User: The target is 6-carboxy-5,6,7,8-tetrahydropterin synthase, from bacteria: MAAYRVVVEKDYLVFAAGHFITYGDQCEGLHGHNYRARVEVEGELDENSYVFDFVTLKRIMRRLVDEIDHKMLLPLDNPFLELREANGEVEVRYRDRRYVFPRDDVVLLPIPNTTAEMLATYLAGRLKAELAQHGKGNLTALAVEVEESFGQSAWYREPLKP

The starting design is an 88-residue minibinder: MKEEIEKKIEEVLEKFRNKEISSVTFMQEFRKLMIEYKKVVNAEEDEDALKFLLNTKDELKELAEKKDKEIIIIKDWLMVNYIPEKYL

Computed backbone of the complex, before any changes:
């Protein structure tokens, strides 16, 4: 069977977010990027000769990107960061370094570090859950690209079944 | 044994529902318990485990709608990592 790929890359799939990465025995200073997301979905044609509806794919991706836009992104699975919530605030500690953010400014992500690779993985997981609710069984792969700066991006790609 | 872990998962969900723990604590503890649960169950082969996972997904959806919409992130994480695609 021939396989097809649909691609969405739009100017509104941008999220401005703050973050920092742990690396070795160090932690970056707080900074941010204007991230850009791009998505690909592969599969066989359905009964309407589509892989997946572009309008629906754009709506899903825009919603997912908007959820993390203008936020401080924090990883739930990082063994070097201590996260604590109290009094409407999130406190993050790395050794002697401490940050405090309003709770509403933070999004907690189920990833170990907020690298471009893991942000792509995060978005792909959320997209996969959404696609399952639209499922017709014809999809065979998805991929998400997260660009953190000009010419620097990471892709995550996952097959959606054998 | 899976029943002991299931009881702990139910307790953490109830504590969060009753505002006894923060969303940060809930997300961390819930994910830790789910990782342990995956070591002892296979939803493809255990009908009771599948039923528990589907009920837990529905509970997370309710919590996301009524209490903290960021819980949808954890609901989606559970869906894609624990529930076979054919049951979603």
């Amino acid at each position: 069977m021939a396989a097809y790929r649909v691609v969405v890359e739009k100017d509104y799939l941008v999220f401005a977010a703050g973050h920092f990465i742990t690396y070795g025995d160090q932690c970056e200073g707080l900074h941010g990027h204007n991230y850009r997301a791009r998505v690909e979905v592969e599969g066989e044609l359905d009964e309407n000769s589509y892989v997946f509806d572009f309008v629906t794919l754009k709506r899903i991706m825009r919603r997912l990107v908007d959820e993390i836009d203008h936020k401080m992104l924090l990883p739930l699975d990082n063994p070097f960061l201590e996260l604590r919530e109290a009094n409407g605030e999130v406190e993050v500690r790395y050794r002697d370094r401490r940050y405090v953010f309003p709770r509403d400014d933070v999004v907690l992500l189920p990833i170990p570090n907020t690298t471009a690779e893991m942000l792509a993985t995060y978005l792909a997981g959320r997209l996969k859950a959404e696609l399952a609710q639209h499922g017709k069984g014809n999809l065979t792969a998805l991929a998400v690209e997260v660009e953190e700066s000009f010419g620097q991006s990471a892709w995550y790609r996952e097959p959606l079944k054998p | 044994m899976k029943e002991e872990i299931e009881k702990k998962i139910e307790e953490v969900l109830e504590k969060f529902r009753n505002k006894e723990i923060s969303s940060v604590t809930f997300m961390q503890e819930f994910r830790k318990l789910m990782i342990e649960y995956k070591k002892v169950v296979n939803a493809e082969e255990d009908e009771d485990a599948l039923k528990f996972l589907l009920n837990t997904k529905d509970e997370l959806k309710e919590l996301a709608e009524k209490k903290d919409k960021e819980i949808i992130i954890i609901k989606d994480w559970l869906m894609v990592n624990y529930i076979p695609e054919k049951y979603l």

Where do they meet?

Reply: The binder's second helix lies against target Leu76, Asp77, Leu83, Glu85 and Leu108. Its fourth helix runs from target Arg103 and Val107 past Pro110 to the helix bearing Tyr122, Arg126 and Ala129. All structures and binding effects here are computed from modelled interfaces, not measured.

User: Would swapping binder Gln28 to Asp make the design better?

Reply: Probably not; it looks far worse. Gln28, in the second helix, grazes target Leu76 and Leu83, while Asp makes no lasting contact. Binder Ser23 also loses a hydrogen bond to target Glu85. A negative charge may be unwelcome beside these leucines.

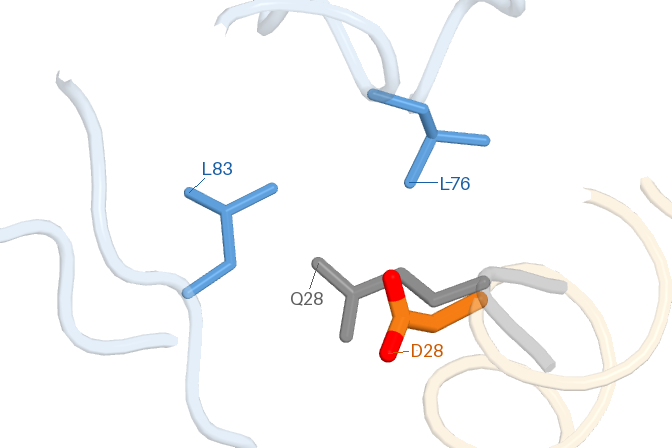
Binder Gln28 to Asp, with the old side chain gray, the new one orange, and target Leu76 and Leu83 blue. The close-ups each come from a single predicted structure, whose polar contacts are dashed; the description keeps to bonds found in a majority of the models.

User: Relative to the start, is the Ile74 to Ala variant tighter or looser?

Reply: Much looser, by prediction. Ile74, in the fourth helix, only brushes target Leu76, and Ala loses that touch. So small a contact hardly explains the drop, though the larger side chain may brace the binder's helices.

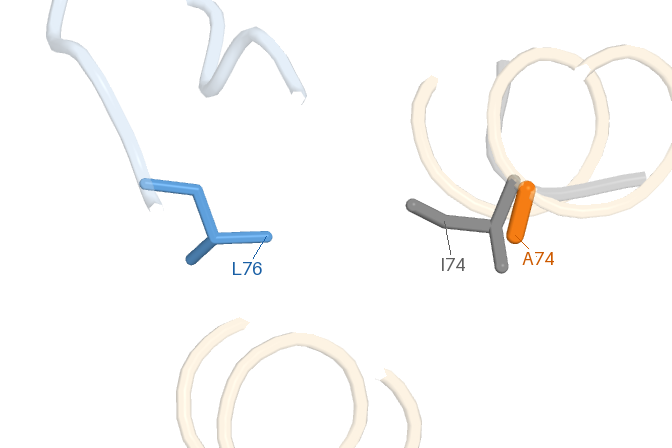
Binder Ile74 to Ala, with target Leu76.

User: Tell me what Met27 to Tyr, Lys75 to His and Val80 to Thr do to affinity.

Reply: They lower predicted affinity. Tyr27 still rests on target Leu76 and Leu108, and Thr80 on target Lys128 and Ala129, while His75 loses a faint contact with target Gln133. Adding hydroxyls to hydrophobic contacts could be costly, but no swap is tested alone.

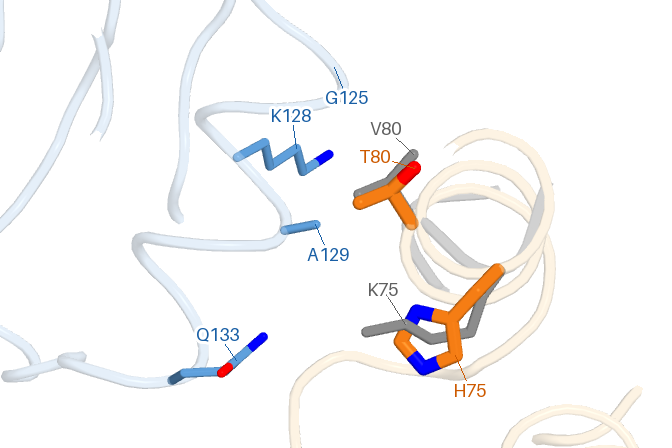
Binder Val80 to Thr and Lys75 to His, with target Gly125, Lys128, Ala129 and Gln133.

User: After Ser23 to Phe, Ile73 to Tyr and Val80 to Lys, does the binder attach better?

Reply: No, it is expected to attach far less well. Originally, Ser23 hydrogen-bonds to target Glu85 and Arg103, Ile73 meets target Pro110 and Tyr122, and Val80 meets target Lys128 and Ala129. The variant cannot be placed reliably, so crowding by the larger side chains is only a guess.

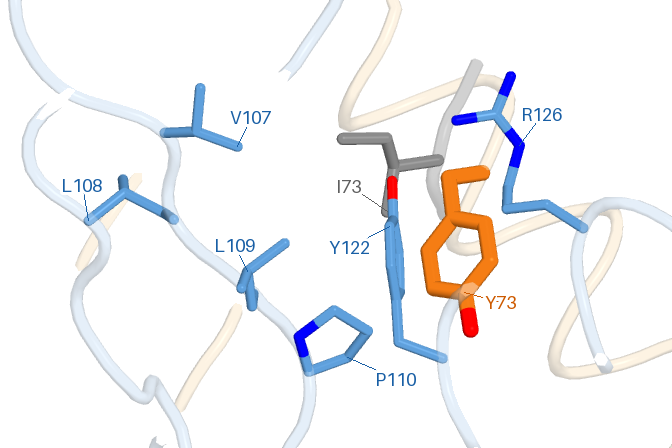
Binder Ile73 to Tyr, with target residues including Pro110, Tyr122 and Arg126.

User: Would Arg31 to Gln, Lys75 to Tyr and Asp76 to Asn improve the binder?

Reply: Probably not; this step looks much worse. Binder Arg31 and Asp76 form salt bridges with target Asp77 and Arg126 respectively, and the neutral amides keep contact without the charge pairing. Tyr75 finds no steady partner. The lost bridges are a plausible cause, though their effects cannot be separated.

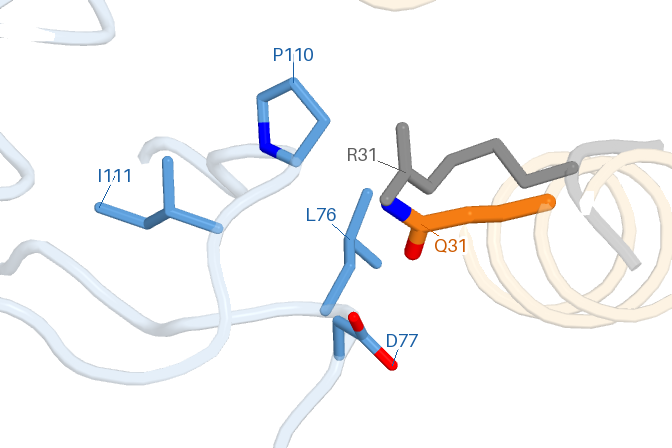
Binder Arg31 to Gln, with target Leu76, Asp77, Pro110 and Ile111.

User: Is the Val24 to His variant tighter or looser than the start?

Reply: Far looser in the prediction, with no dependable bound arrangement. Val24, in the second helix, nestles against target Leu83, Glu85 and Leu108. A rigid, polar ring may fit this largely hydrophobic spot poorly.

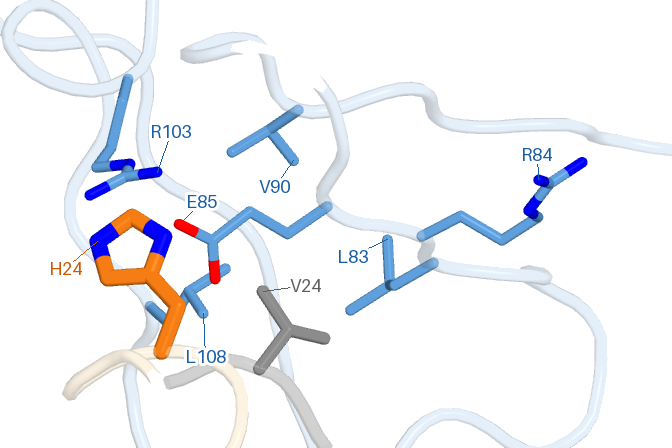
Binder Val24 to His, with target residues including Leu83, Glu85 and Leu108.

User: What do Val12 to Leu, Asp58 to Ala and Trp77 to Tyr do to affinity?

Reply: They sharply lower computed affinity. Binder positions 12 and 58, in the first and third helices, make no steady target contact before or after. Tyr77 keeps tryptophan's contact with target Pro110, but binder Ile73 leaves target Tyr122. The smaller ring may matter, as may changes within the binder's fold.

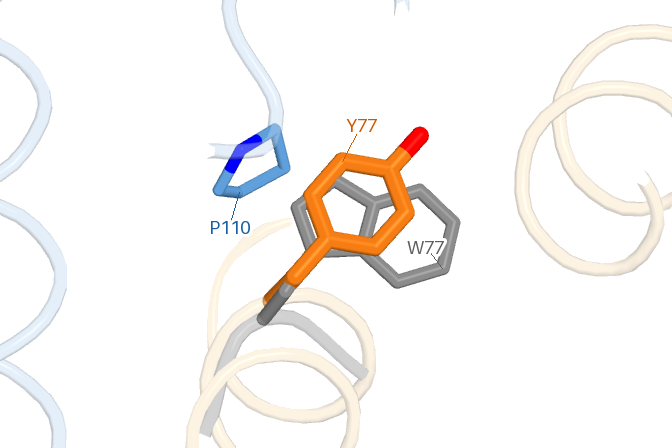
Binder Trp77 to Tyr, with target Pro110.

User: Does the binder attach better with Glu70 to Tyr, Asp76 to Ser and Leu88 to Phe?

Reply: No, its modelled attachment is much weaker. Tyr70 hydrogen-bonds to the backbone of target Val106, and Phe88, at the binder's tail, reaches target Lys128 as well as Ala132. However, the salt bridges from Glu70 to target Arg103 and from Asp76 to target Arg126 disappear, which may outweigh the added packing.

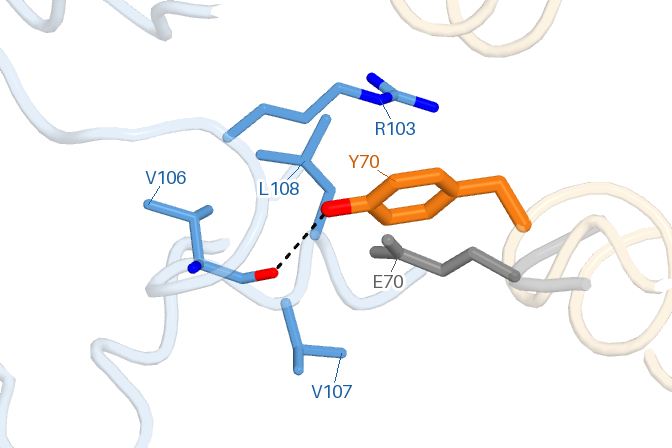
Binder Glu70 to Tyr, with target Arg103, Val106, Val107 and Leu108.

User: Would Trp77 to Ile alone make the binder better?

Reply: Probably not; it looks far worse, so the start remains the current lead. Ile77 touches target Gly125 instead of Pro110, which binder Ile74 now meets. Proline stacks well against aromatic rings, and tryptophan's broad face may be hard to replace.

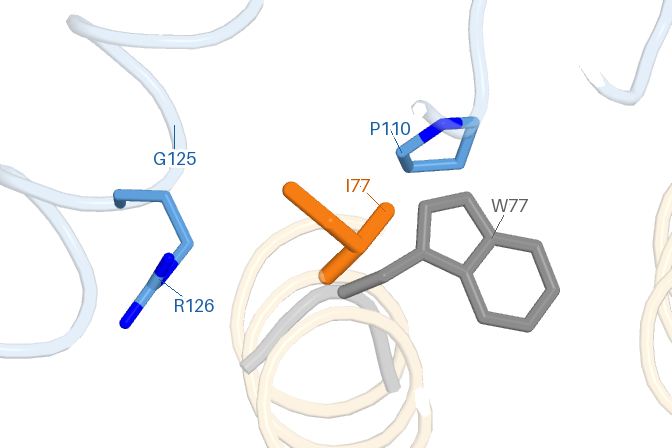
Binder Trp77 to Ile, with target Pro110, Gly125 and Arg126.

User: Against the current lead, is the Glu70 to Asp variant tighter or looser?

Reply: Tighter, by prediction, and it becomes the current lead. Asp70, in the fourth helix, keeps the salt bridge to target Arg103 but gives up contact with Val107 and a hydrogen bond to the Leu108 backbone. Those losses do not explain a gain, though a shorter side chain may cost less to hold still.

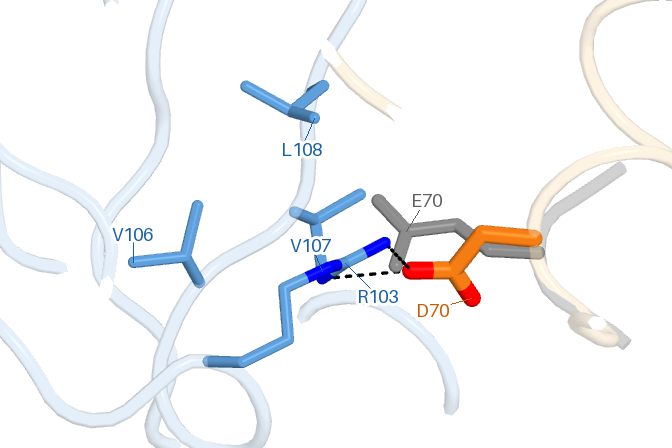
Binder Glu70 to Asp, with target Arg103, Val106, Val107 and Leu108.

User: Tell me what binder Met79 to Ala, Glu85 to Lys and Leu88 to Ala do to affinity.

Reply: They greatly lower expected affinity, and the binder's placement becomes uncertain. In the current lead, Met79 and Leu88 cover target Ala129 and Ala132, while binder Glu85, in a loop, skims target Leu160. Trimming that hydrophobic cover could be responsible, but so could the charge reversal.

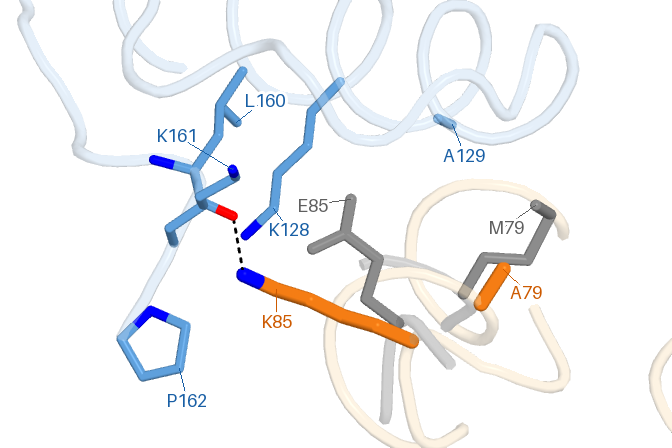
Binder Glu85 to Lys and Met79 to Ala, with target residues including Lys128, Ala129 and Leu160.

User: After binder Ile35 to Lys, Asp70 to Gln and Glu85 to Gln, does it attach better?

Reply: Yes, it is predicted to attach better, and all three swaps enter the current lead. Ile35, in the second helix, has no stable partner, whereas Lys35 forms a salt bridge with target Asp77. Gln70 trades the bridge to target Arg103 for a hydrogen bond, bonds to the Val106 backbone and touches Val107. Gln85 still only skims target Leu160. The new polar contacts may help, but no single swap can take the credit.

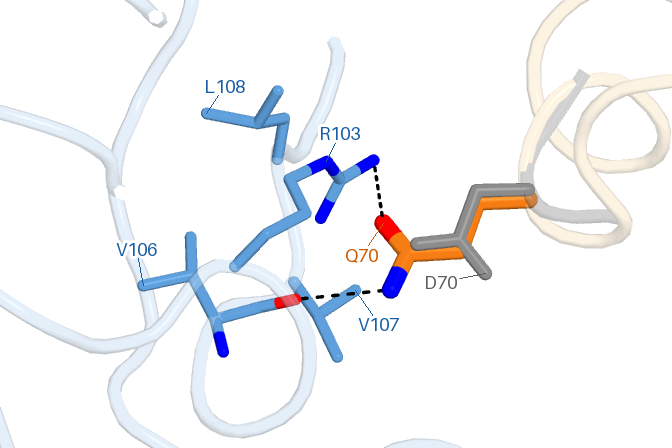
Binder Asp70 to Gln, with target Arg103, Val106, Val107 and Leu108.

User: Would Asp68 to Asn make the binder better?

Reply: Probably not; it looks about unchanged and is not kept. This loop residue's salt bridge with target Arg103 fades to a light touch. Binder Ser23 gains hydrogen bonds to target Glu85 and Arg103, which may compensate.

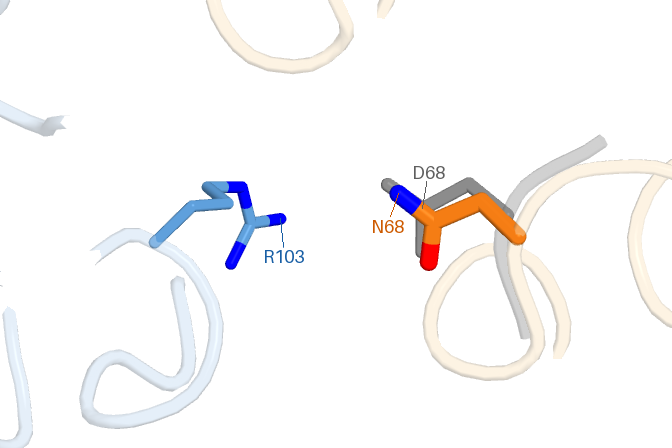
Binder Asp68 to Asn, with target Arg103.

User: Is the Val24 to Met variant tighter or looser than the current lead?

Reply: Neither; predicted affinity roughly matches, so Val24 stays. Met keeps valine's contacts and also reaches target Arg84 and Val90, while binder Ser23 loses its backbone hydrogen bond to target Glu85. A flexible, nonpolar chain seems to fit where histidine does not.

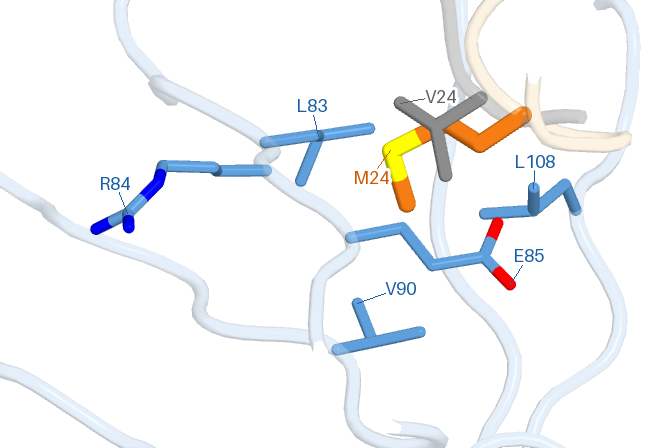
Binder Val24 to Met, with target Leu83, Arg84, Glu85, Val90 and Leu108.

User: What do Arg31 to His, Gln70 to Met and Ile73 to Tyr do to affinity?

Reply: They lower it steeply in the prediction. His31 touches target Leu76 and Asp77 without arginine's salt bridge. Met70 lies against target Arg103 and Leu108 without glutamine's hydrogen bonds. Tyr73 shifts from target Pro110 and Tyr122 to Val107 and Arg126. Any of these could contribute, and none is kept.

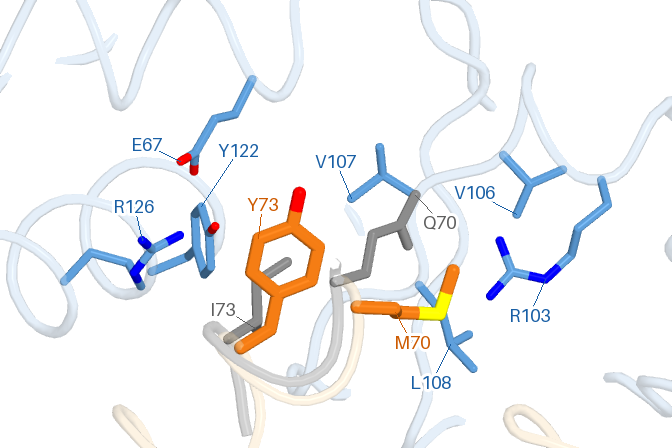
Binder Ile73 to Tyr and Gln70 to Met, with target residues including Arg103, Val107, Tyr122 and Arg126.

User: With Val24 to Ala, Arg31 to Leu and Ile72 to Val, does the binder attach better?

Reply: No, modelled attachment is about as before, so the current lead stands. Ala24 keeps the backbone hydrogen bond to target Glu85 but loses Leu83 and Leu108. Leu31 rests on target Leu76 and Pro110, giving up the bridge to Asp77, and Val72, like Ile, only grazes target Arg126. Leucine's packing may offset the losses, with binder Lys35 still available to pair with target Asp77.

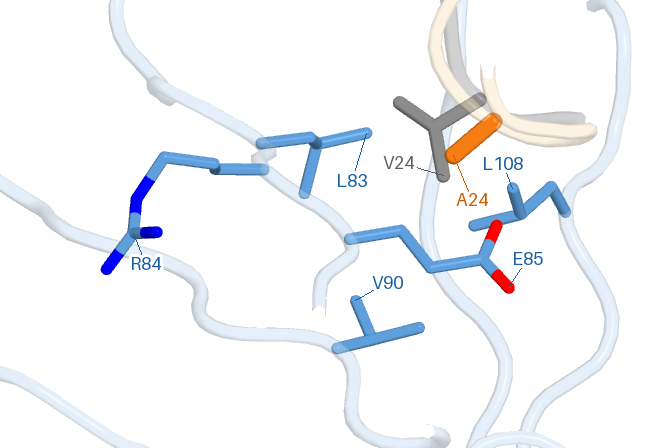
Binder Val24 to Ala, with target residues including Leu83, Glu85 and Leu108.

User: Which design is best overall?

Reply: The one carrying Ile35 to Lys, Glu70 to Gln and Glu85 to Gln, which is predicted to be far better than the start and has a confidently modelled interface: MKEEIEKKIEEVLEKFRNKEISSVTFMQEFRKLMKEYKKVVNAEEDEDALKFLLNTKDELKELAEKKDKQIIIIKDWLMVNYIPQKYL

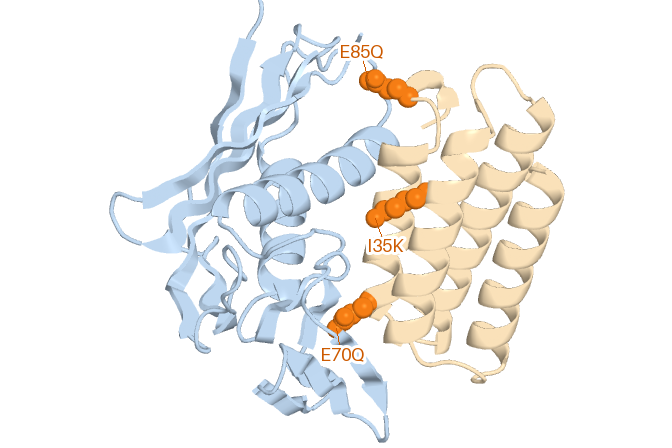
The whole final complex, with the target pale blue, the binder pale orange, and side chains that differ from the start as orange spheres.

User: What does this target want from a binder?

Reply: The predictions favor hydrophobic packing bordered by polar partners. On the binder's second helix, that means nonpolar residues at 24 and 27 against the target's leucines, and a positive charge near target Asp77, supplied by Arg31 and Lys35. Binder position 70 does best with Asp or Gln facing target Arg103, though Gln appears only alongside other swaps.

Further along, they favor binder Trp77 on target Pro110. Evidence from combined swaps also supports keeping binder Ile73 against target Tyr122, Asp76 paired with target Arg126, and Met79, Val80 and Leu88 over target Ala129 and Ala132.

The clearest swaps to avoid are Val24 to His, Gln28 to Asp, Ile74 to Ala and Trp77 to Ile. Even light contacts deserve care: binder Gln28 and Ile74 scarcely meet the target, yet the swap at each is predicted to cost a great deal.